# Designing a minibinder for the S-Ena type endospore appendage

The target is the S-Ena type endospore appendage from Bacillaceae.

Target sequence: MSRSKSLFQEDHPLCEKRRPHQSKGELVEENICGVFRIDPLLNPYAPIWEAVGDIGPVSGTLSIYYDGGVCEEVEVLIDHCHEPAFYVPEGNTRTRTYQQLCKVTIVARDRRKETGSIQHPHGHKKHSVCTGRYCLTIYYHVKGYKKKSHKKQDCVNKDCHGGC

Starting binder: MKKKYKLVSMRVYPKPSKKLLKKIKDFISENPSNILDKEFLKKYGIKAAIVHRDQDDNEVIVIIIFDKGDRQYVARVRLEEID

In silico complex, binder last:
Amino acid sequence: MSRSKSLFQEDHPLCEKRRPHQSKGELVEENICGVFRIDPLLNPYAPIWEAVGDIGPVSGTLSIYYDGGVCEEVEVLIDHCHEPAFYVPEGNTRTRTYQQLCKVTIVARDRRKETGSIQHPHGHKKHSVCTGRYCLTIYYHVKGYKKKSHKKQDCVNKDCHGGC
Amino acid sequence: MKKKYKLVSMRVYPKPSKKLLKKIKDFISENPSNILDKEFLKKYGIKAAIVHRDQDDNEVIVIIIFDKGDRQYVARVRLEEID
């Protein structure tokens, strides 16, 4: 149970739909690139980006390059969907644009064993780990540093102050 | 044992007053791992995005949105694991 304080109000849905056009704040752009390394035998999941709290609608472009490993492809999970939004085959890059983006997880499963692939006598060499790179460009709005005029409605707004 | 992090860099936008900047920096520098703790973030009502840039080095970028007065500020914080 979170302790809510009116000063730091937050929203519980991790992925919340919004009317994007009602922003009057300043647009912020973030460019972040990183790597992923997944050993499917130990932990097939690599979360790479996650929003906490309601930071508003985050739009952006996600680009994922799968360098290679034991898996023929990796899966990309968006937000809290359980089905992969897309796949990235070995040696390929896939790019997707989103209007709302809350979480990105890359998943590597060794499907060769699941499909009955023939294992070589040497087993897995140093390529059991699935590796790649990603770049995330995201945009979101923050409340502006200046409220345009509010000099009108002084009688209404000043009731709380000016009453004294 | 929880991983320990150090603050590598921080940029705050829009430019805050010197007093506010020091307050933000002191808050984060006291225990940088706190901004990776979702329960801590919820306790203070802090909106954040956590980006894991390099799992082997445990490099993390945290984007934090602060409400102060009638504005919001954004701190882009880069943390690196110690040890």

All structures and effects on binding described here come from computation, not from experiments at the bench.

## The binder's helix 3 and strands 3 and 4

Step 1. K43, in helix 3 of the starting binder, has no lasting contact with the target. What does the swap K43Y do?

Prediction: It is tolerated, with no real change in rank. Binder Y43 and Y44 both settle against target K5, while two contacts disappear elsewhere. The starting design remains the template, the best design so far, on which each new swap is made.

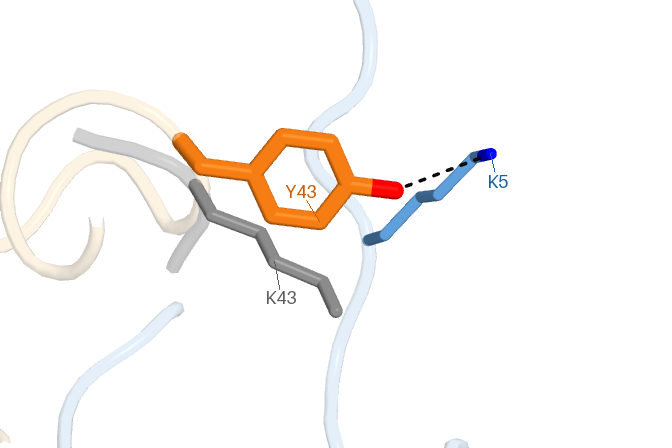
K43Y beside target K5, with the old binder overlaid on the new pose; in close-ups the old side chain is gray, the new one orange and target residues blue. Only one of the repeated predictions is pictured each time, with dashes for its possible hydrogen bonds; the text goes by what most predictions agree on, which may be fewer bonds.

Step 2. Binder I63, in strand 3, rests against target E30. How does I63S fare?

Prediction: It is a better predicted binder and becomes the template. S63 hydrogen-bonds to E30, whose carboxylate probably prefers a hydroxyl to a hydrocarbon neighbour. The pose also shifts, and binder R71 gains a salt bridge with target E26, so the benefit may not be purely local.

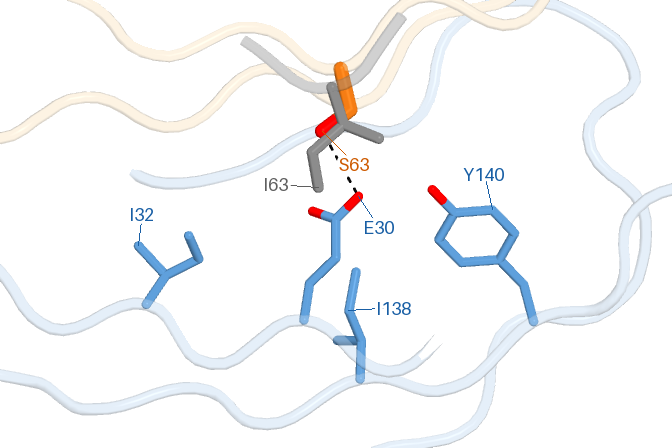
I63S with target E30, I32, I138 and Y140.

Step 3. Also in strand 3, binder D67 grazes target K143 and binder K68 has no stable partner. What follows from D67Y with K68D?

Prediction: The pair ranks far worse and is discarded. No reliable pose emerges. Removing an acid near K143 could matter, but the two swaps cannot be judged separately.

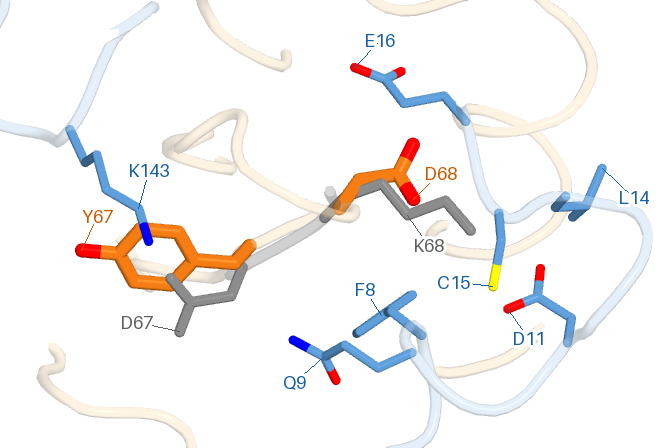
D67Y and K68D overlaid on the earlier pose, near target F8, Q9, D11 and K143.

Step 4. In strand 4, binder R71 forms a salt bridge with target E26 and lies against G144 and Y145, while binder Y73 only brushes Y145. What about R71Q with Y73F?

Prediction: Together they are expected to hurt, so the template stays. Q71 keeps only the G144 contact, and F73 has no steady partner. Neutral glutamine cannot form the salt bridge, a plausible cause, though Y73F may contribute.

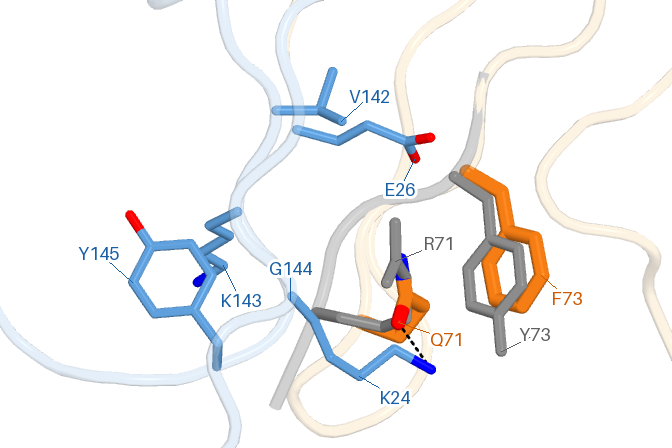
R71Q and Y73F with target E26, K143, G144 and Y145.

## The binder's strand 2 and its surroundings

Step 5. Binder Q55, in the loop after strand 2, touches target A46, and binder K68 still has no partner. How do Q55Y and K68H compare with the template?

Prediction: Predicted binding is stronger, and both swaps are carried forward. Y55 pairs its backbone with target V35, packs against F36, A46 and P47, and hydrogen-bonds to the P47 backbone. Binder D54 also gains contacts with target G34 and V35. H68 finds no partner, so better seating of the loop is the likelier reason, although neither swap is tested alone.

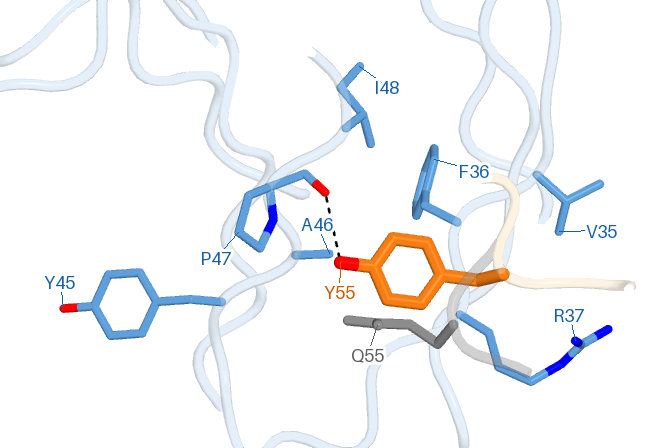
Q55Y among target V35, F36, A46 and P47.

Step 6. Binder F27, in helix 1, makes no regular target contact, and A49, in strand 2, pairs its backbone with target V52. What happens with F27Y and A49E?

Prediction: This variant ranks worse and is dropped. Y27 gains no contact, and E49 loses the pairing with V52. Glutamate may fit poorly beside a target strand that already carries E50 and D54, but an effect of F27Y cannot be excluded.

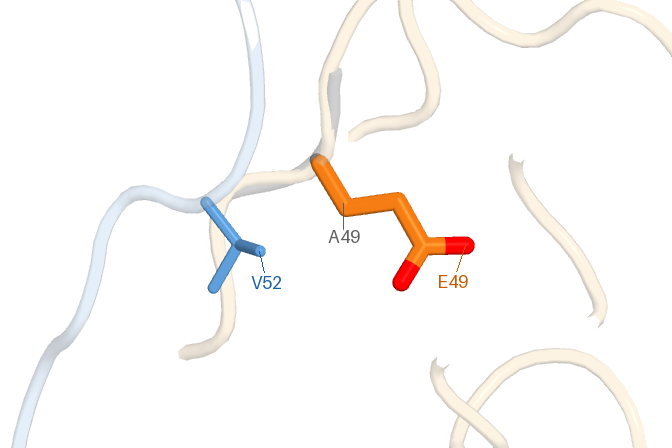
A49E beside target V52, with the old binder overlaid on the new pose.

Step 7. Binder I65, in strand 3, packs against target I55. What is the effect of I65A?

Prediction: The swap is predicted to be severely damaging and is not kept. The binder no longer has a dependable pose. Alanine is probably too small to cover this hydrophobic spot, and the lost bulk may also loosen the binder's own fold.

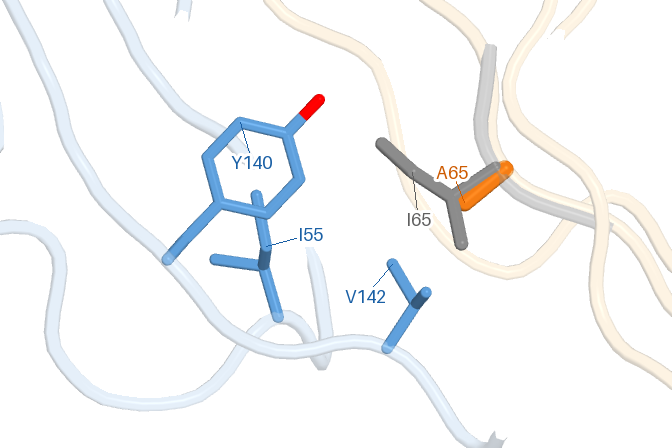
I65A overlaid on the earlier pose, near target I55, Y140 and V142.

Step 8. Binder R53, in strand 2, uses its backbone to hydrogen-bond with target I48 and Y134. Binder R71 contacts target E26 and G144. Where do R53I and R71N lead?

Prediction: The result is a far poorer predicted binder, and the template holds. I53 merely packs on target G34, and N71 loses its partners. Strand 2 slips by one residue, so binder A48 now pairs with target V52. Losing polar contacts at two separate sites may explain the drop, but the blame cannot be divided.

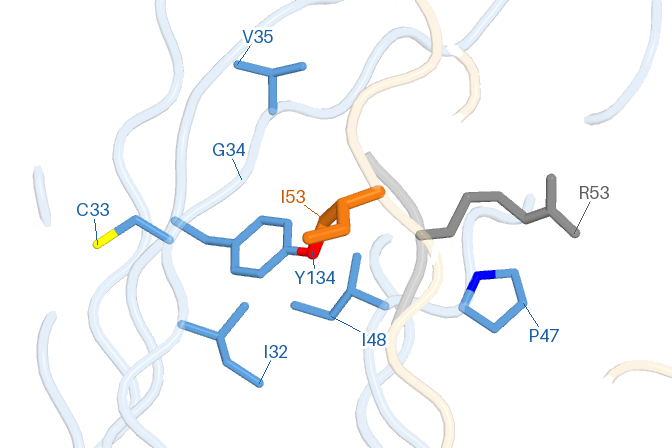
R53I with target G34, V35, I48 and Y134.

Step 9. Binder F66, in strand 3, has no persistent contact with the target. What does F66L change?

Prediction: The rank is about the same, and F66 stays. L66 has no steady contact either, yet the pose shifts and binder A48 again pairs with target V52. This slip of the strand is apparently not costly in itself.

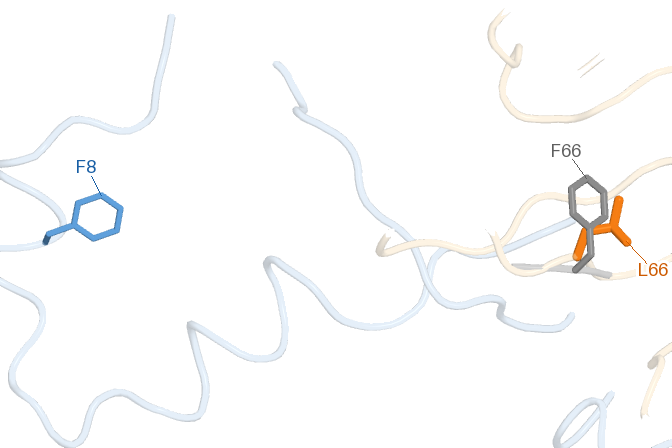
F66L near target F8.

## Around the target's K143 and E50

Step 10. Binder loop residue D70 lightly touches target K143 and G144, next to binder R71 and its salt bridge with target E26. How does D70G with R71K fare?

Prediction: Expected to hurt greatly, the pair is set aside. Neither new residue holds a contact, and binder Q72 loses its backbone pairing with target K143. Keeping the positive charge is not enough here: lysine may lack arginine's reach, or glycine may make the loop too flexible.

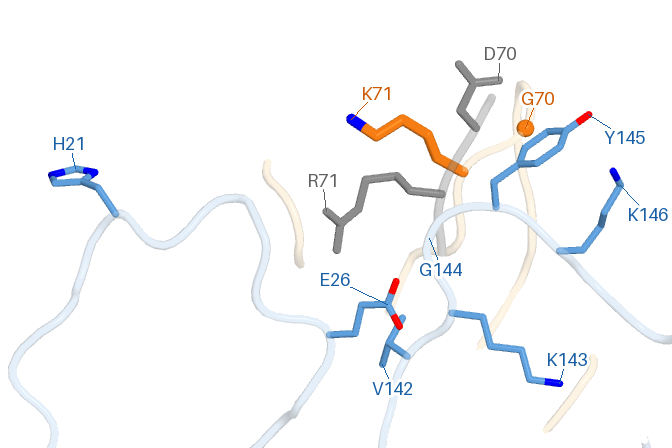
D70G and R71K with target E26, K143, G144 and Y145.

Step 11. Binder V51, in strand 2, pairs its backbone with target E50. What comes of V51L?

Prediction: It is tolerated without a gain, so V51 remains. L51 keeps the pairing and adds packing against target V52, which evidently counts for little.

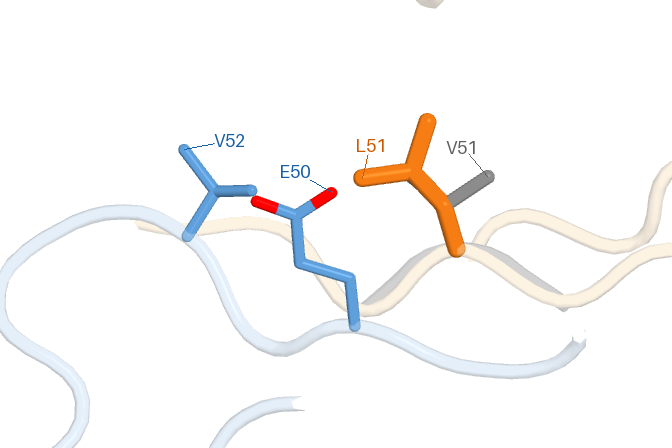
V51L with target E50 and V52.

Step 12. In this template, binder Y44 in helix 3 has no steady partner, and binder D67 forms a salt bridge with target K143. What do Y44R and D67L do?

Prediction: Predicted binding is much weaker, and both are rejected. No trustworthy pose is found. As in step 3, the acid at position 67 is gone, which suggests that it matters, but each time a second swap clouds the picture.

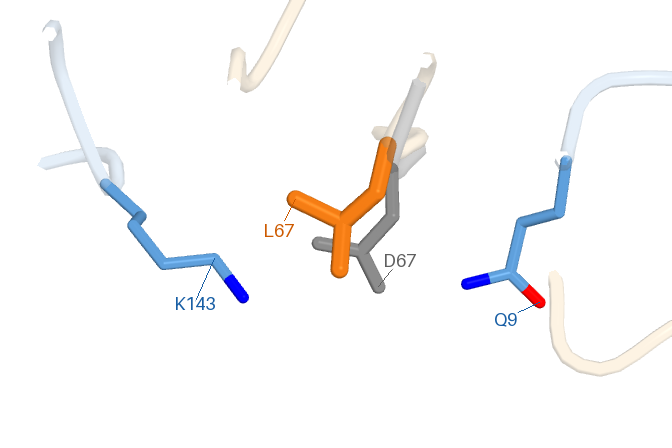
D67L overlaid on the earlier pose, near target Q9 and K143.

## Along the binder's strand 2

Step 13. Binder H52 packs against target I32 and Y134, and hydrogen-bonds to Y134 and the C33 backbone. What is the outcome of H52G?

Prediction: The swap is predicted to be advantageous and gives the new template. G52 only skims target I32, I48, W49 and Y134, while binder I61 comes to rest on I32. The histidine may have crowded this spot, so that removing it lets the surfaces fit better despite the lost hydrogen bonds.

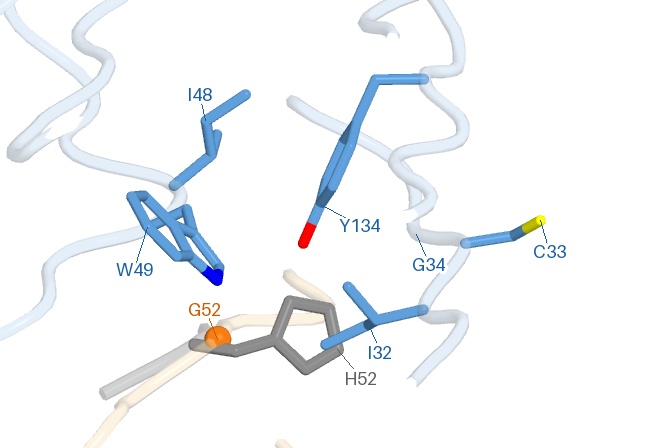
H52G with target I32, C33, I48, W49 and Y134.

Step 14. Binder V51 still pairs with the backbone of target E50. How does V51I compare?

Prediction: It ranks level with the template and is not adopted. The pairing persists, and binder K38 gains a salt bridge with target E50. Valine, leucine and isoleucine all serve, probably because the main contact here belongs to the backbone.

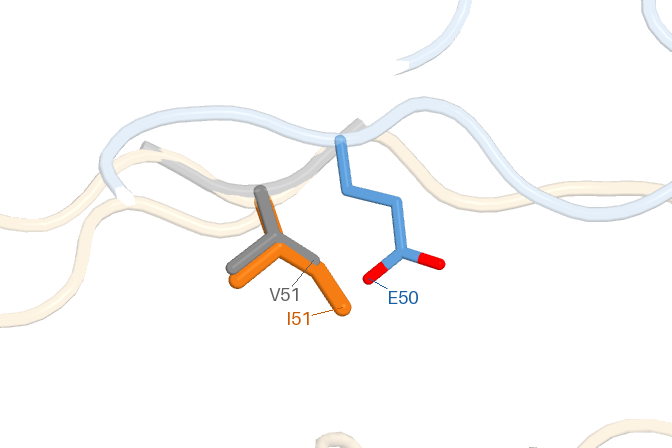
V51I beside target E50, with the old binder overlaid on the new pose.

Step 15. Binder R53 makes its backbone hydrogen bonds to target I48 and Y134. What does R53T do?

Prediction: It is a poorer predicted binder, so R53 stays. T53 keeps the bond to Y134 but loses the pairing with I48, and nearby packing thins along the strand. Threonine, like the isoleucine of step 8, branches close to the backbone and may disturb its fit here.

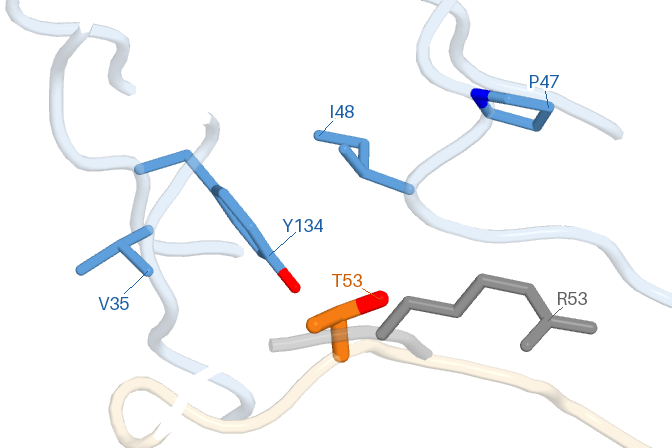
R53T with target V35, P47, I48 and Y134.

Step 16. Binder A49 pairs with target V52, and binder G52 lightly touches target I32, I48, W49 and Y134. What happens with A49P and G52N?

Prediction: The variant ranks far worse and is left behind. It has no credible pose. Proline lacks the backbone NH used in strand pairing, and asparagine may crowd position 52 again; either could be responsible.

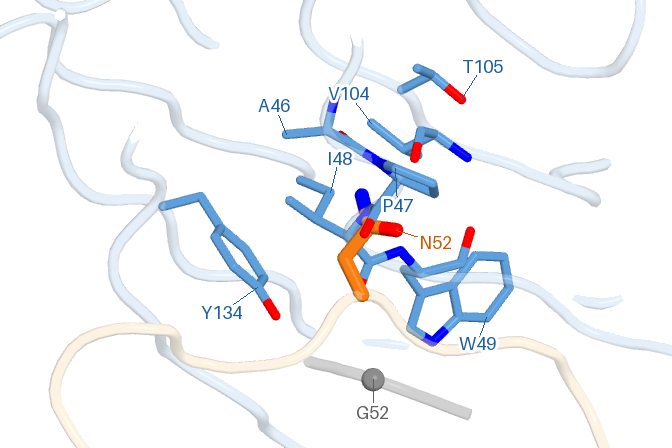
G52N overlaid on the earlier pose, near target I48, W49 and Y134.

Step 17. Binder Y55 pairs with target V35, packs against V35, F36 and A46, and hydrogen-bonds with R37 and P47. What is the effect of Y55G?

Prediction: The rank hardly moves, and Y55 is retained. G55 pairs its backbone with target C33 and V35, and binder D54 moves its contacts to target I32 and C33. The ring thus seems dispensable in this template, perhaps because backbone bonds make up for it.

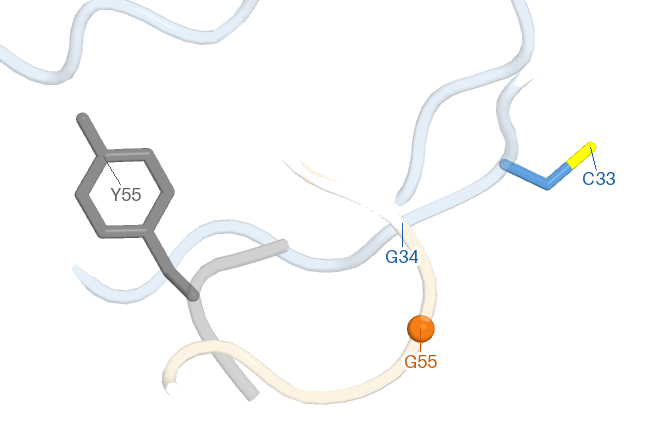
Y55G near target C33 and G34, with the old binder overlaid on the new pose.

## What this target wants

The best design is the template from step 13, carrying H52G, Q55Y, I63S and K68H. It ranks far better than the start, and its interface is predicted with confidence.

Final binder: MKKKYKLVSMRVYPKPSKKLLKKIKDFISENPSNILDKEFLKKYGIKAAIVGRDYDDNEVIVSIIFDHGDRQYVARVRLEEID

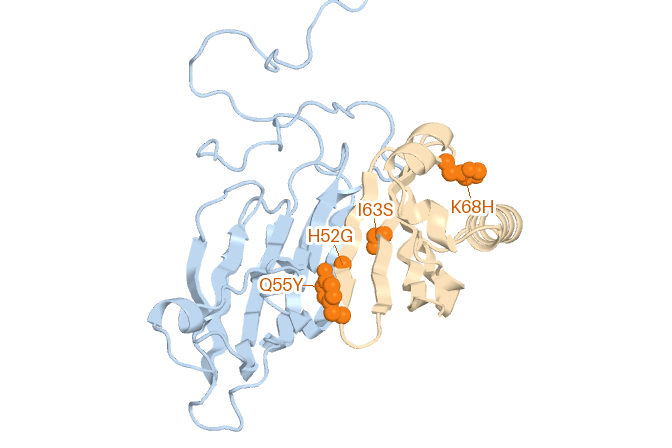
The final complex, with the target pale blue, the binder pale orange and side chains that differ from the start as orange spheres.

The predictions favor a binder that pairs backbone to backbone with the target: binder K47, A49, V51 and R53 meet target D54, V52, E50 and I48, and binder position 55 meets target V35. Along this stretch of the binder, they favor glycine over histidine at 52 and arginine over threonine at 53. Position 51 accepts valine, leucine or isoleucine, and 55 accepts tyrosine or glycine. Alanine is the safer choice at 49, since variants containing glutamate or proline there rank worse.

Beside the paired strands, the predictions favor hydrophobic bulk at binder position 65, which joins binder I50 in covering target I55, and a small hydroxyl side chain at 63, facing target E30. They also favor keeping binder R71 near target E26 and binder D67 near target K143, although these two are only ever changed alongside other swaps. The changes to avoid are those that interrupt backbone pairing, shrink I65 or remove these charged partners.